Reworking a three-helix minibinder against ribosome-binding factor A, round by round

The target is ribosome-binding factor A from Candidatus Atelocyanobacterium thalassa, a member of a bacterial protein family that helps the small ribosomal subunit mature. The chain used here may be only one domain of it. Every structure and every outcome below is computed, not measured; the binding effects are plausible, but they remain predictions.

Target sequence: MANSRRVSRISSLIKREISNMLLFDIKDDRVGAGMISITNVYLSGDLQHVKIFVSIYGTEELQLETMQGLRSSEGYVRKELAQRIRLRRAPDVQFFQDHSIEKGNEMLHLLNELRDTDTTEQDASSLI

The site combines three surfaces. One is a long helix near the start of the chain, carrying the basic residues Arg5, Arg9, Lys15 and Arg16 and ending in the greasy Leu22, Leu23 and Phe24. Next comes a strand, Met35 to Ile38, with Tyr57 close by. The third is a later helix, where Lys103 and Arg115 flank an oily stretch made of Met107, Leu108, Leu111 and Leu114. A binder therefore meets positive charge and exposed hydrophobic surface side by side.

The binder is a minibinder of 88 residues, folded as three helices.

Starting design: DDDDDEIEEFLEFFEEMLDKLYKMSEKLAKKGNSIFEKLAEAIAYVKKLVKKARKGRKDHDEDIIDFFFFALNFLIFQFKHDLKKAKQ

In its modelled complex, helix 1 sets Asp2 and Glu9 against the target's arginines, while Phe10, Phe13 and Met17 lie along the target's first helix. Helix 3 supplies most of the rest: Phe67, Phe70 and Phe74 cover the oily stretch, and Asp63 pairs with Lys103. Helix 2 adds Tyr45, which rests on Leu114. Each round makes one or more swaps in the current lead and compares the result with it.

The first round combines Met24Leu on helix 1 with Phe69Gln and Gln78Phe on helix 3. The triple swap comes out far behind in the prediction, and the starting design stays the lead. Before the change, Met24 touches the target's Phe24, Phe69 lies over Lys15 and Arg16, and Gln78 only grazes Arg115. Afterwards the model cannot place the binder with any certainty, so there are no new contacts to read. Glutamine lacks the broad aromatic face of phenylalanine, which may matter at 69, but the three swaps cannot be separated.

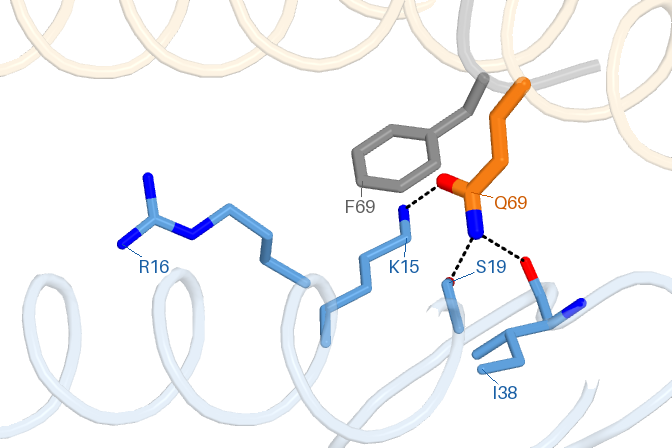
Binder swap Phe69Gln, with the old side chain in gray, the new one in orange, and the target's Lys15, Arg16, Ser19 and Ile38 in blue. Here and below, any dashes link polar atoms that lie close in one sampled model; the discussion ignores those that don't recur across predictions.

The next round makes a single swap on helix 3, Phe67Arg. It is far less likely to bind, by the model, and is not carried forward. Phe67 sits against the target's Met107 and Leu111, and with arginine there the predicted complex loses its definition. A likely reason is that a charged side chain is a poor replacement for an aromatic ring on an oily patch.

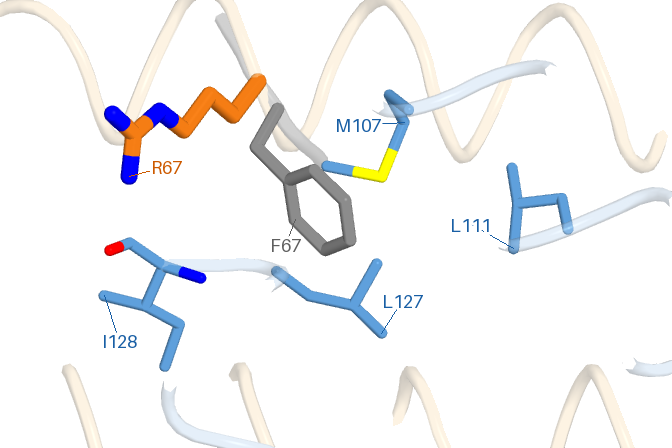
Binder swap Phe67Arg, shown with the target's Met107, Leu111, Leu127 and Ile128.

On helix 1, Phe10Asp is tried alone. It comes out far ahead in the prediction and becomes the current lead. Phe10 had rested on the target's Ser12 and Arg16; Asp10 instead forms a salt bridge with Arg16. Opposite charges attract, which probably suits this basic stretch better than a greasy ring does. Elsewhere, the binder's Asn73 gains a hydrogen bond to Ser19, while its Asp82 loses a salt bridge with Arg115.

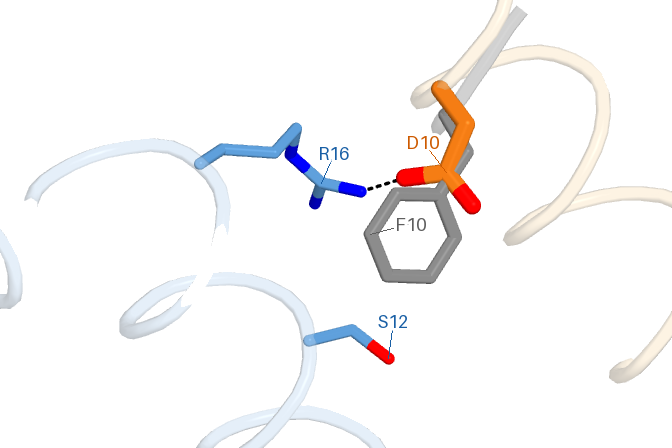
Binder swap Phe10Asp, shown with the target's Ser12 and Arg16.

Three swaps follow together: Asp2Glu and Lys20Leu on helix 1, and Asp66Ile on helix 3. The combination falls far behind the current lead, which stays in place. In that lead, Asp2 pairs with the target's Arg5, Lys20 lies against Phe24, and Asp66 forms a salt bridge with Lys103. No dependable arrangement replaces these contacts. Isoleucine has no charge to offer Lys103, a plausible part of the loss, though the round cannot say which swap is responsible.

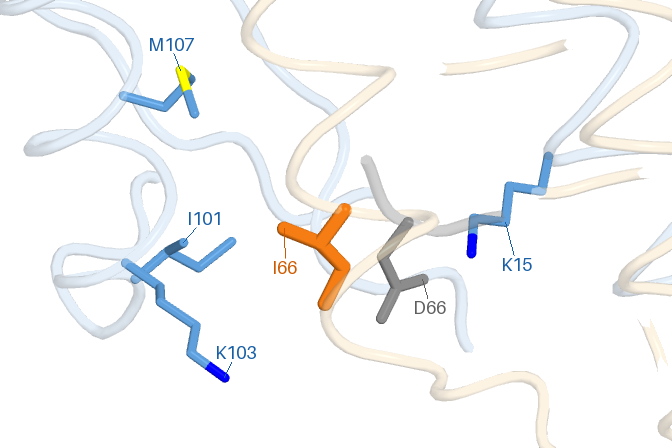
Binder swap Asp66Ile, shown with the target's Lys15, Ile101, Lys103 and Met107.

Phe13Asp, on helix 1, puts a second new acid one turn along from Asp10. This time the model makes binding far less likely, and the swap is dropped. Phe13 lies against the target's Arg16 and Ser19, and the aspartate version has no trustworthy pose. Arg16 is within reach of both positions, so the presence of a basic neighbour is not enough to predict the result. The loss of a large aromatic side chain probably costs more here than the charge returns.

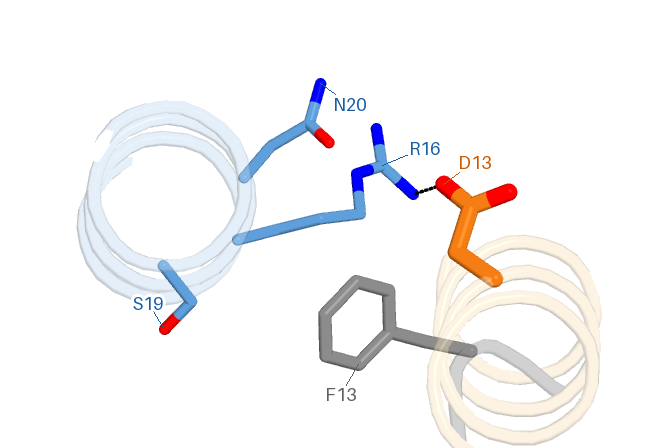
Binder swap Phe13Asp, shown with the target's Arg16, Ser19 and Asn20.

Helix 3 then takes Asp66Trp, Phe70Ile and Gln78Ser at once. The result is far behind in the prediction, and the current lead is kept. Phe70 has the widest reach in the binder, touching the target's Met35, Ser37, Tyr57, Gly104, Met107, Leu108 and Leu111, while Asp66 pairs with Lys103 and Gln78 merely brushes Arg115. The new model is too uncertain to show what takes their place. Isoleucine is smaller than phenylalanine and not aromatic, so it may fill this pocket poorly, but the blame is shared among three swaps.

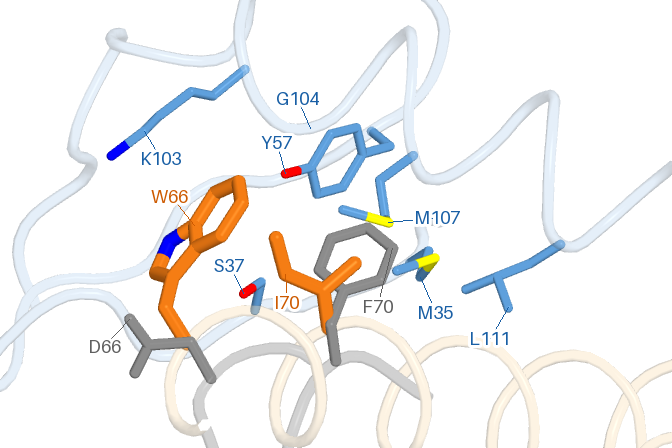
Binder swaps Phe70Ile and Asp66Trp, shown with the target's Met35, Ser37, Tyr57, Lys103, Gly104, Met107 and Leu111.

Another triple changes Glu6Trp and Glu9Lys on helix 1 and Leu72Glu on helix 3. It is far less likely to bind, by the model, so nothing is carried forward. Glu9 holds salt bridges with the target's Arg9 and Arg16, Glu6 has only light contact with that same helix, and Leu72 just reaches Ser19. A lysine at 9 would set positive charge against positive charge, a probable contributor that this round cannot isolate.

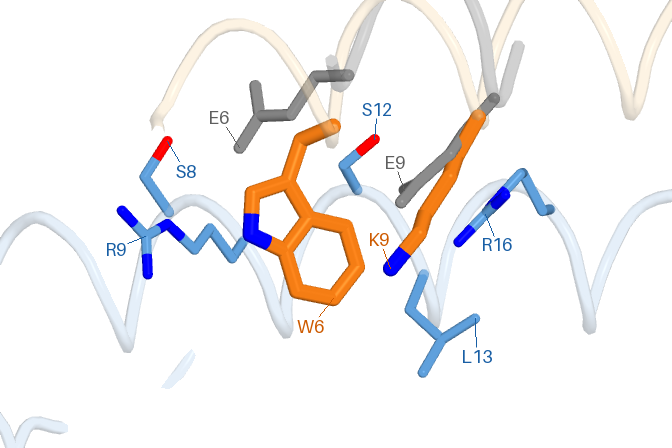
Binder swaps Glu6Trp and Glu9Lys, shown with the target's Ser8, Arg9, Ser12, Leu13 and Arg16.

Gln78Glu, alone on helix 3, comes out level with the current lead, which is retained. Gln78 had little more than a passing contact with the target's Arg115. Glutamate might be expected to pair with that arginine, yet the model shows no lasting contact with the target. With so little contact before or after, a flat result is unsurprising.

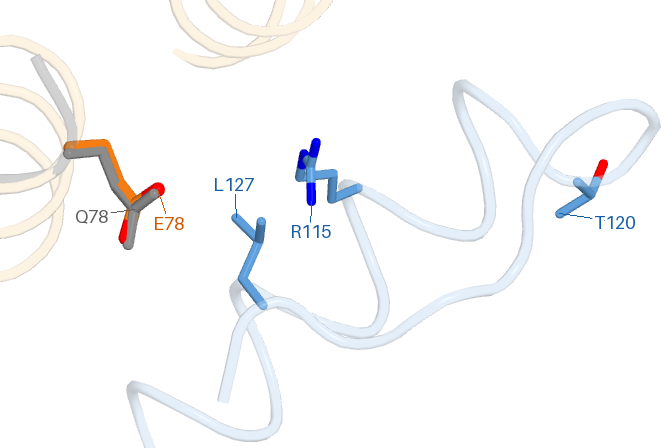
Binder swap Gln78Glu, shown with the target's Arg115, Thr120 and Leu127.

Near the end of helix 3, Lys84Arg is also a tie in the prediction, and the current lead does not change. Lys84 only skims the target's Asp29, whereas Arg84 makes a hydrogen bond to the backbone of Gly32. The contacts do not explain why this extra bond brings no predicted gain.

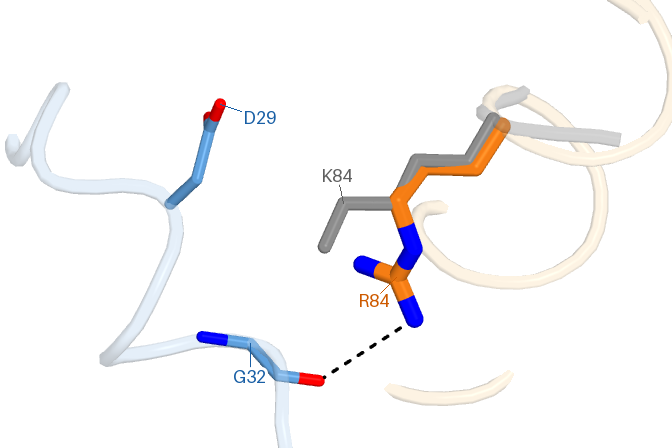
Binder swap Lys84Arg, shown with the target's Asp29 and Gly32.

Leu21Ile, on helix 1, leaves the prediction essentially where it was, and leucine stays. Both side chains rest on the target's Leu23, as one would expect of two hydrophobic residues of equal size. At the far end of the same helix, Asp2 loses its contact and salt bridge with Arg5, without a visible penalty.

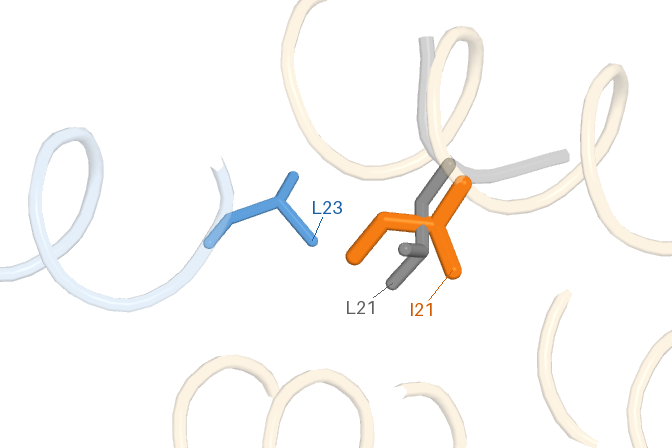
Binder swap Leu21Ile, shown with the target's Leu23.

The following round pairs Tyr45Lys on helix 2 with Phe69Tyr on helix 3. Together they come out ahead in the prediction, by a clear margin, and both enter the current lead. Tyr45 had touched only the target's Leu114; Lys45 keeps that contact and adds hydrogen bonds to the backbone of Leu114 and Thr117. Tyr69 remains against Lys15 but no longer touches Arg16. Nearby, the binder's Lys48 now meets Glu121 and its Ile64 meets Ile128, while Asn73 gives up its bond to Ser19. Lysine's long chain and charged end can serve greasy and polar neighbours at once, which may help, although the two swaps were never tested apart.

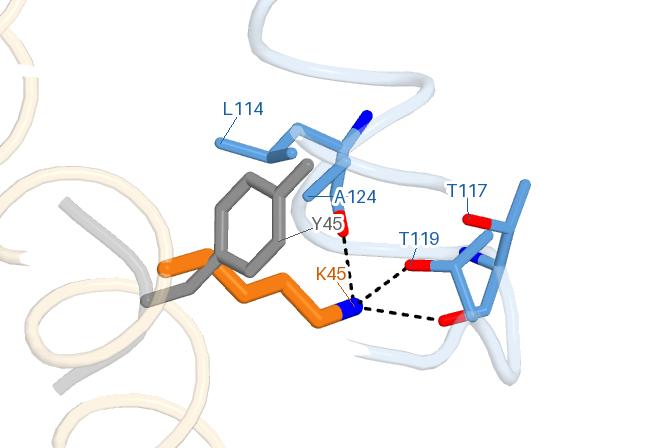
Binder swap Tyr45Lys, shown with the target's Leu114, Thr117, Thr119 and Ala124.

Phe67Arg returns, now with Glu6Ile on helix 1 and Phe74Tyr on helix 3. The trio draws level with the current lead and is not adopted. Ile6 settles on the target's Arg9. Arg67 leaves Met107, Leu111 and Ile128 for a salt bridge with Glu106, contacts with Leu110 and Leu127, and a hydrogen bond to the backbone of Ser126. Tyr74 keeps Leu111 but exchanges Met35, Leu108 and Asn112 for Leu114 and Arg115. Lys45, meanwhile, loses its hold on Leu114. Arginine's new acidic partner may offset the oily contacts it gives up, which would fit a milder result than the same swap gave alone in the earlier design.

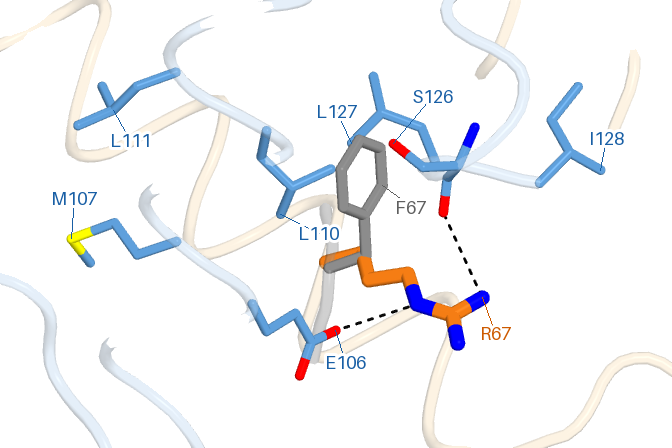
Binder swap Phe67Arg, shown with the target's Glu106, Met107, Leu110, Leu111, Ser126, Leu127 and Ile128.

Lys52Pro on helix 2 is now joined by Phe70Leu and Ala71Ile on helix 3. The outcome is far behind the current lead, which stands. Lys52 had barely reached the target's Ser125, and Pro52 has no stable contact at all. Leu70 keeps only Met107 from the long list that Phe70 covers, and residue 71 shifts from Leu111 to Leu110. Leucine's smaller, non-aromatic side chain fits that shrinkage, but proline also tends to disrupt helices, and the round cannot divide the loss between them.

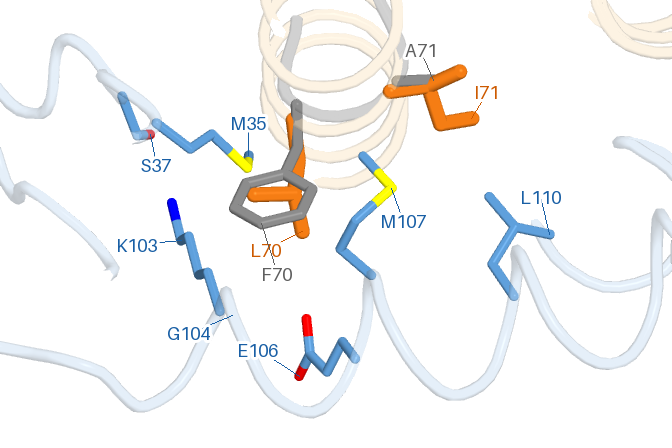
Binder swaps Phe70Leu and Ala71Ile, shown with the target's Met35, Ser37, Lys103, Gly104, Glu106, Met107 and Leu110.

Helix 2 is then given two larger hydrophobics, Ala42Ile and Val46Ile. The pair is about as likely to bind as the current lead, by the model, and is set aside. Ile42 stays on the target's Arg115, as Ala42 did, and residue 46 still makes only faint contact around Leu114. Lys45 loses its contact with Leu114 and its bond to the backbone of Thr117, while Asn73 picks up Ser37. The extra bulk seems to find little new surface to cover.

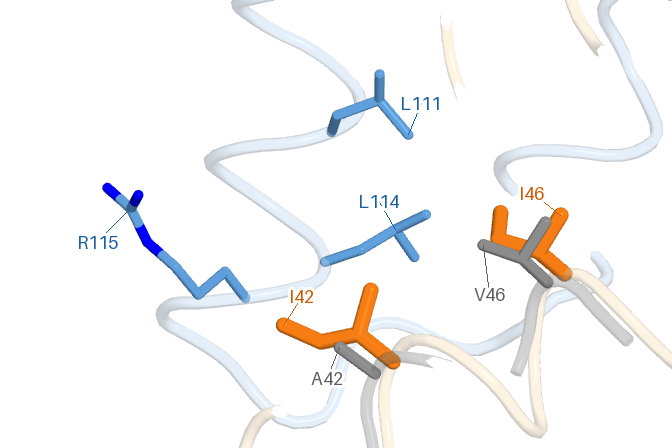
Binder swaps Ala42Ile and Val46Ile, shown with the target's Leu111, Leu114 and Arg115.

Asp10Tyr on helix 1 comes with a second appearance of Lys52Pro on helix 2. This pair is far less likely to bind, by the model, and aspartate stays at 10. Tyr10 lies on the target's Ser12 and Arg16 and hydrogen-bonds to Ser12, but the salt bridge with Arg16 is gone. Pro52 again has no lasting contact, and Phe67 lets go of Met107. Losing the charge pairing is a reasonable suspect, with proline in the helix as another.

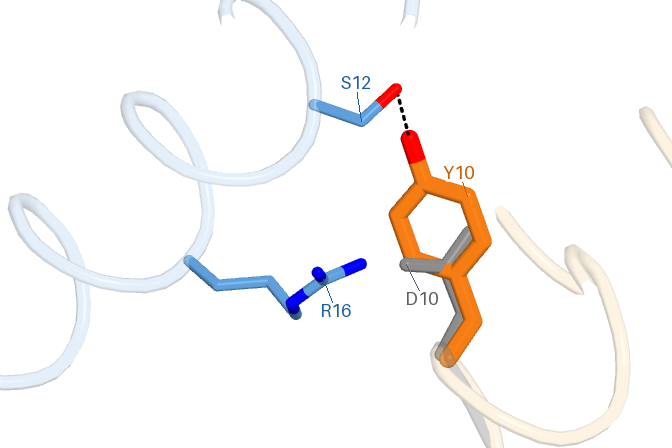
Binder swap Asp10Tyr, shown with the target's Ser12 and Arg16.

One swap on each helix comes next: Glu6Gln, Lys45Ile and Phe74Ser. The set falls behind in the prediction, plainly though not drastically, and is left out. Gln6 actually gains hydrogen bonds to the target's Ser8 and Ser12. Ile45 keeps Leu114 but loses both backbone hydrogen bonds, and Ser74 only skims Met35, Leu108 and Leu111, where Phe74 had sat firmly. Serine is small and polar, so it probably covers this oily surface badly, though Lys45Ile may share the cost.

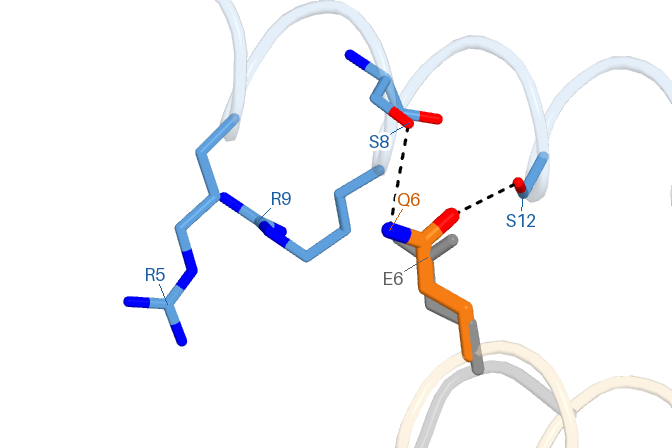
Binder swap Glu6Gln, shown with the target's Arg5, Ser8, Arg9 and Ser12.

The last round places three swaps on helix 3: Ile64Val, Asn73His and Phe74Tyr. The combination comes out clearly ahead in the prediction and becomes the lead. Val64 loses the contact with the target's Ile128. His73 turns Asn73's loose contacts into a hydrogen bond to Ser19, another to the backbone of Ile38, and a firm rest against Ser37 and Ile38. Tyr74 keeps everything Phe74 touched and adds hydrogen bonds to Asn112 and to the backbone of Leu111. Tyrosine keeps the aromatic ring and adds a polar group, which suits a surface that is oily with polar edges; how much each swap contributes stays open.

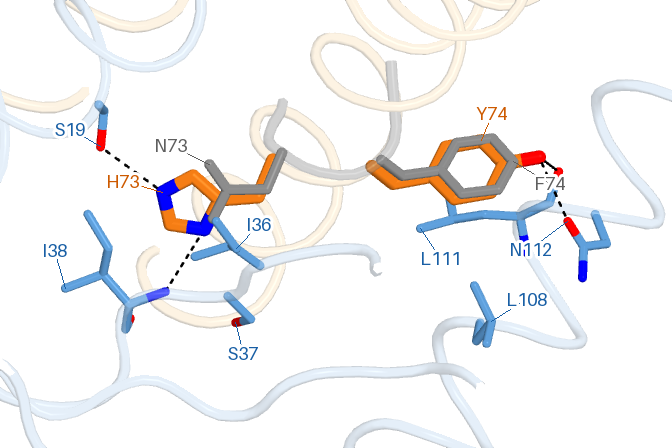
Binder swaps Phe74Tyr and Asn73His, shown with the target's Ser19, Ile36, Ser37, Ile38, Leu108, Leu111 and Asn112.

That design is the overall best, predicted to bind far better than the starting one. It carries Phe10Asp, Tyr45Lys, Ile64Val, Phe69Tyr, Asn73His and Phe74Tyr.

Final design: DDDDDEIEEDLEFFEEMLDKLYKMSEKLAKKGNSIFEKLAEAIAKVKKLVKKARKGRKDHDEDVIDFFYFALHYLIFQFKHDLKKAKQ

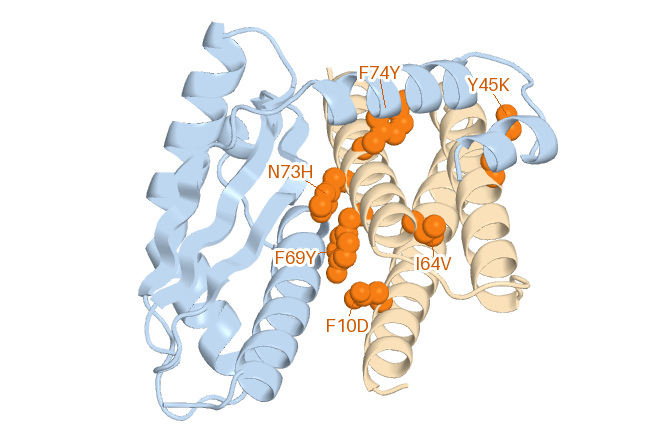
The whole final complex, with the target in pale blue, the binder in pale orange, and the side chains that differ from the start as orange spheres.

What, then, does this target want from a binder? Along its basic first helix, the predictions favor acids at chosen points. Asp10, facing Arg16, has the clearest support, because that swap was made alone. Glu9 faces Arg9 and Arg16, and Asp63 or Asp66 can face Lys103; these look worth keeping, though the swaps at 9 and 66 were tested only in company. Acid is not welcome everywhere, since position 13, beside Arg16 and Ser19, favors phenylalanine over aspartate.

Over the strand and the later helix, the predictions favor large aromatic side chains. Phe70 is the broad anchor, and both rounds that replaced it with a smaller aliphatic residue did far worse, always alongside other swaps. Position 74 seems to want an aromatic ring, preferably one that can also hydrogen-bond: tyrosine was level in one combination and ahead in another, while serine belonged to a losing set. Phenylalanine is the safer choice at 67, although arginine held level once in a later background. Histidine at 73 and lysine at 45 add polar contacts at the edges, each with support only from a joint round.

The predictions advise against proline at 52, with the caution that it never appeared alone. Small changes at 21, 78 and 84 moved little, which is a reminder that a new contact in a model does not always bring a better prediction.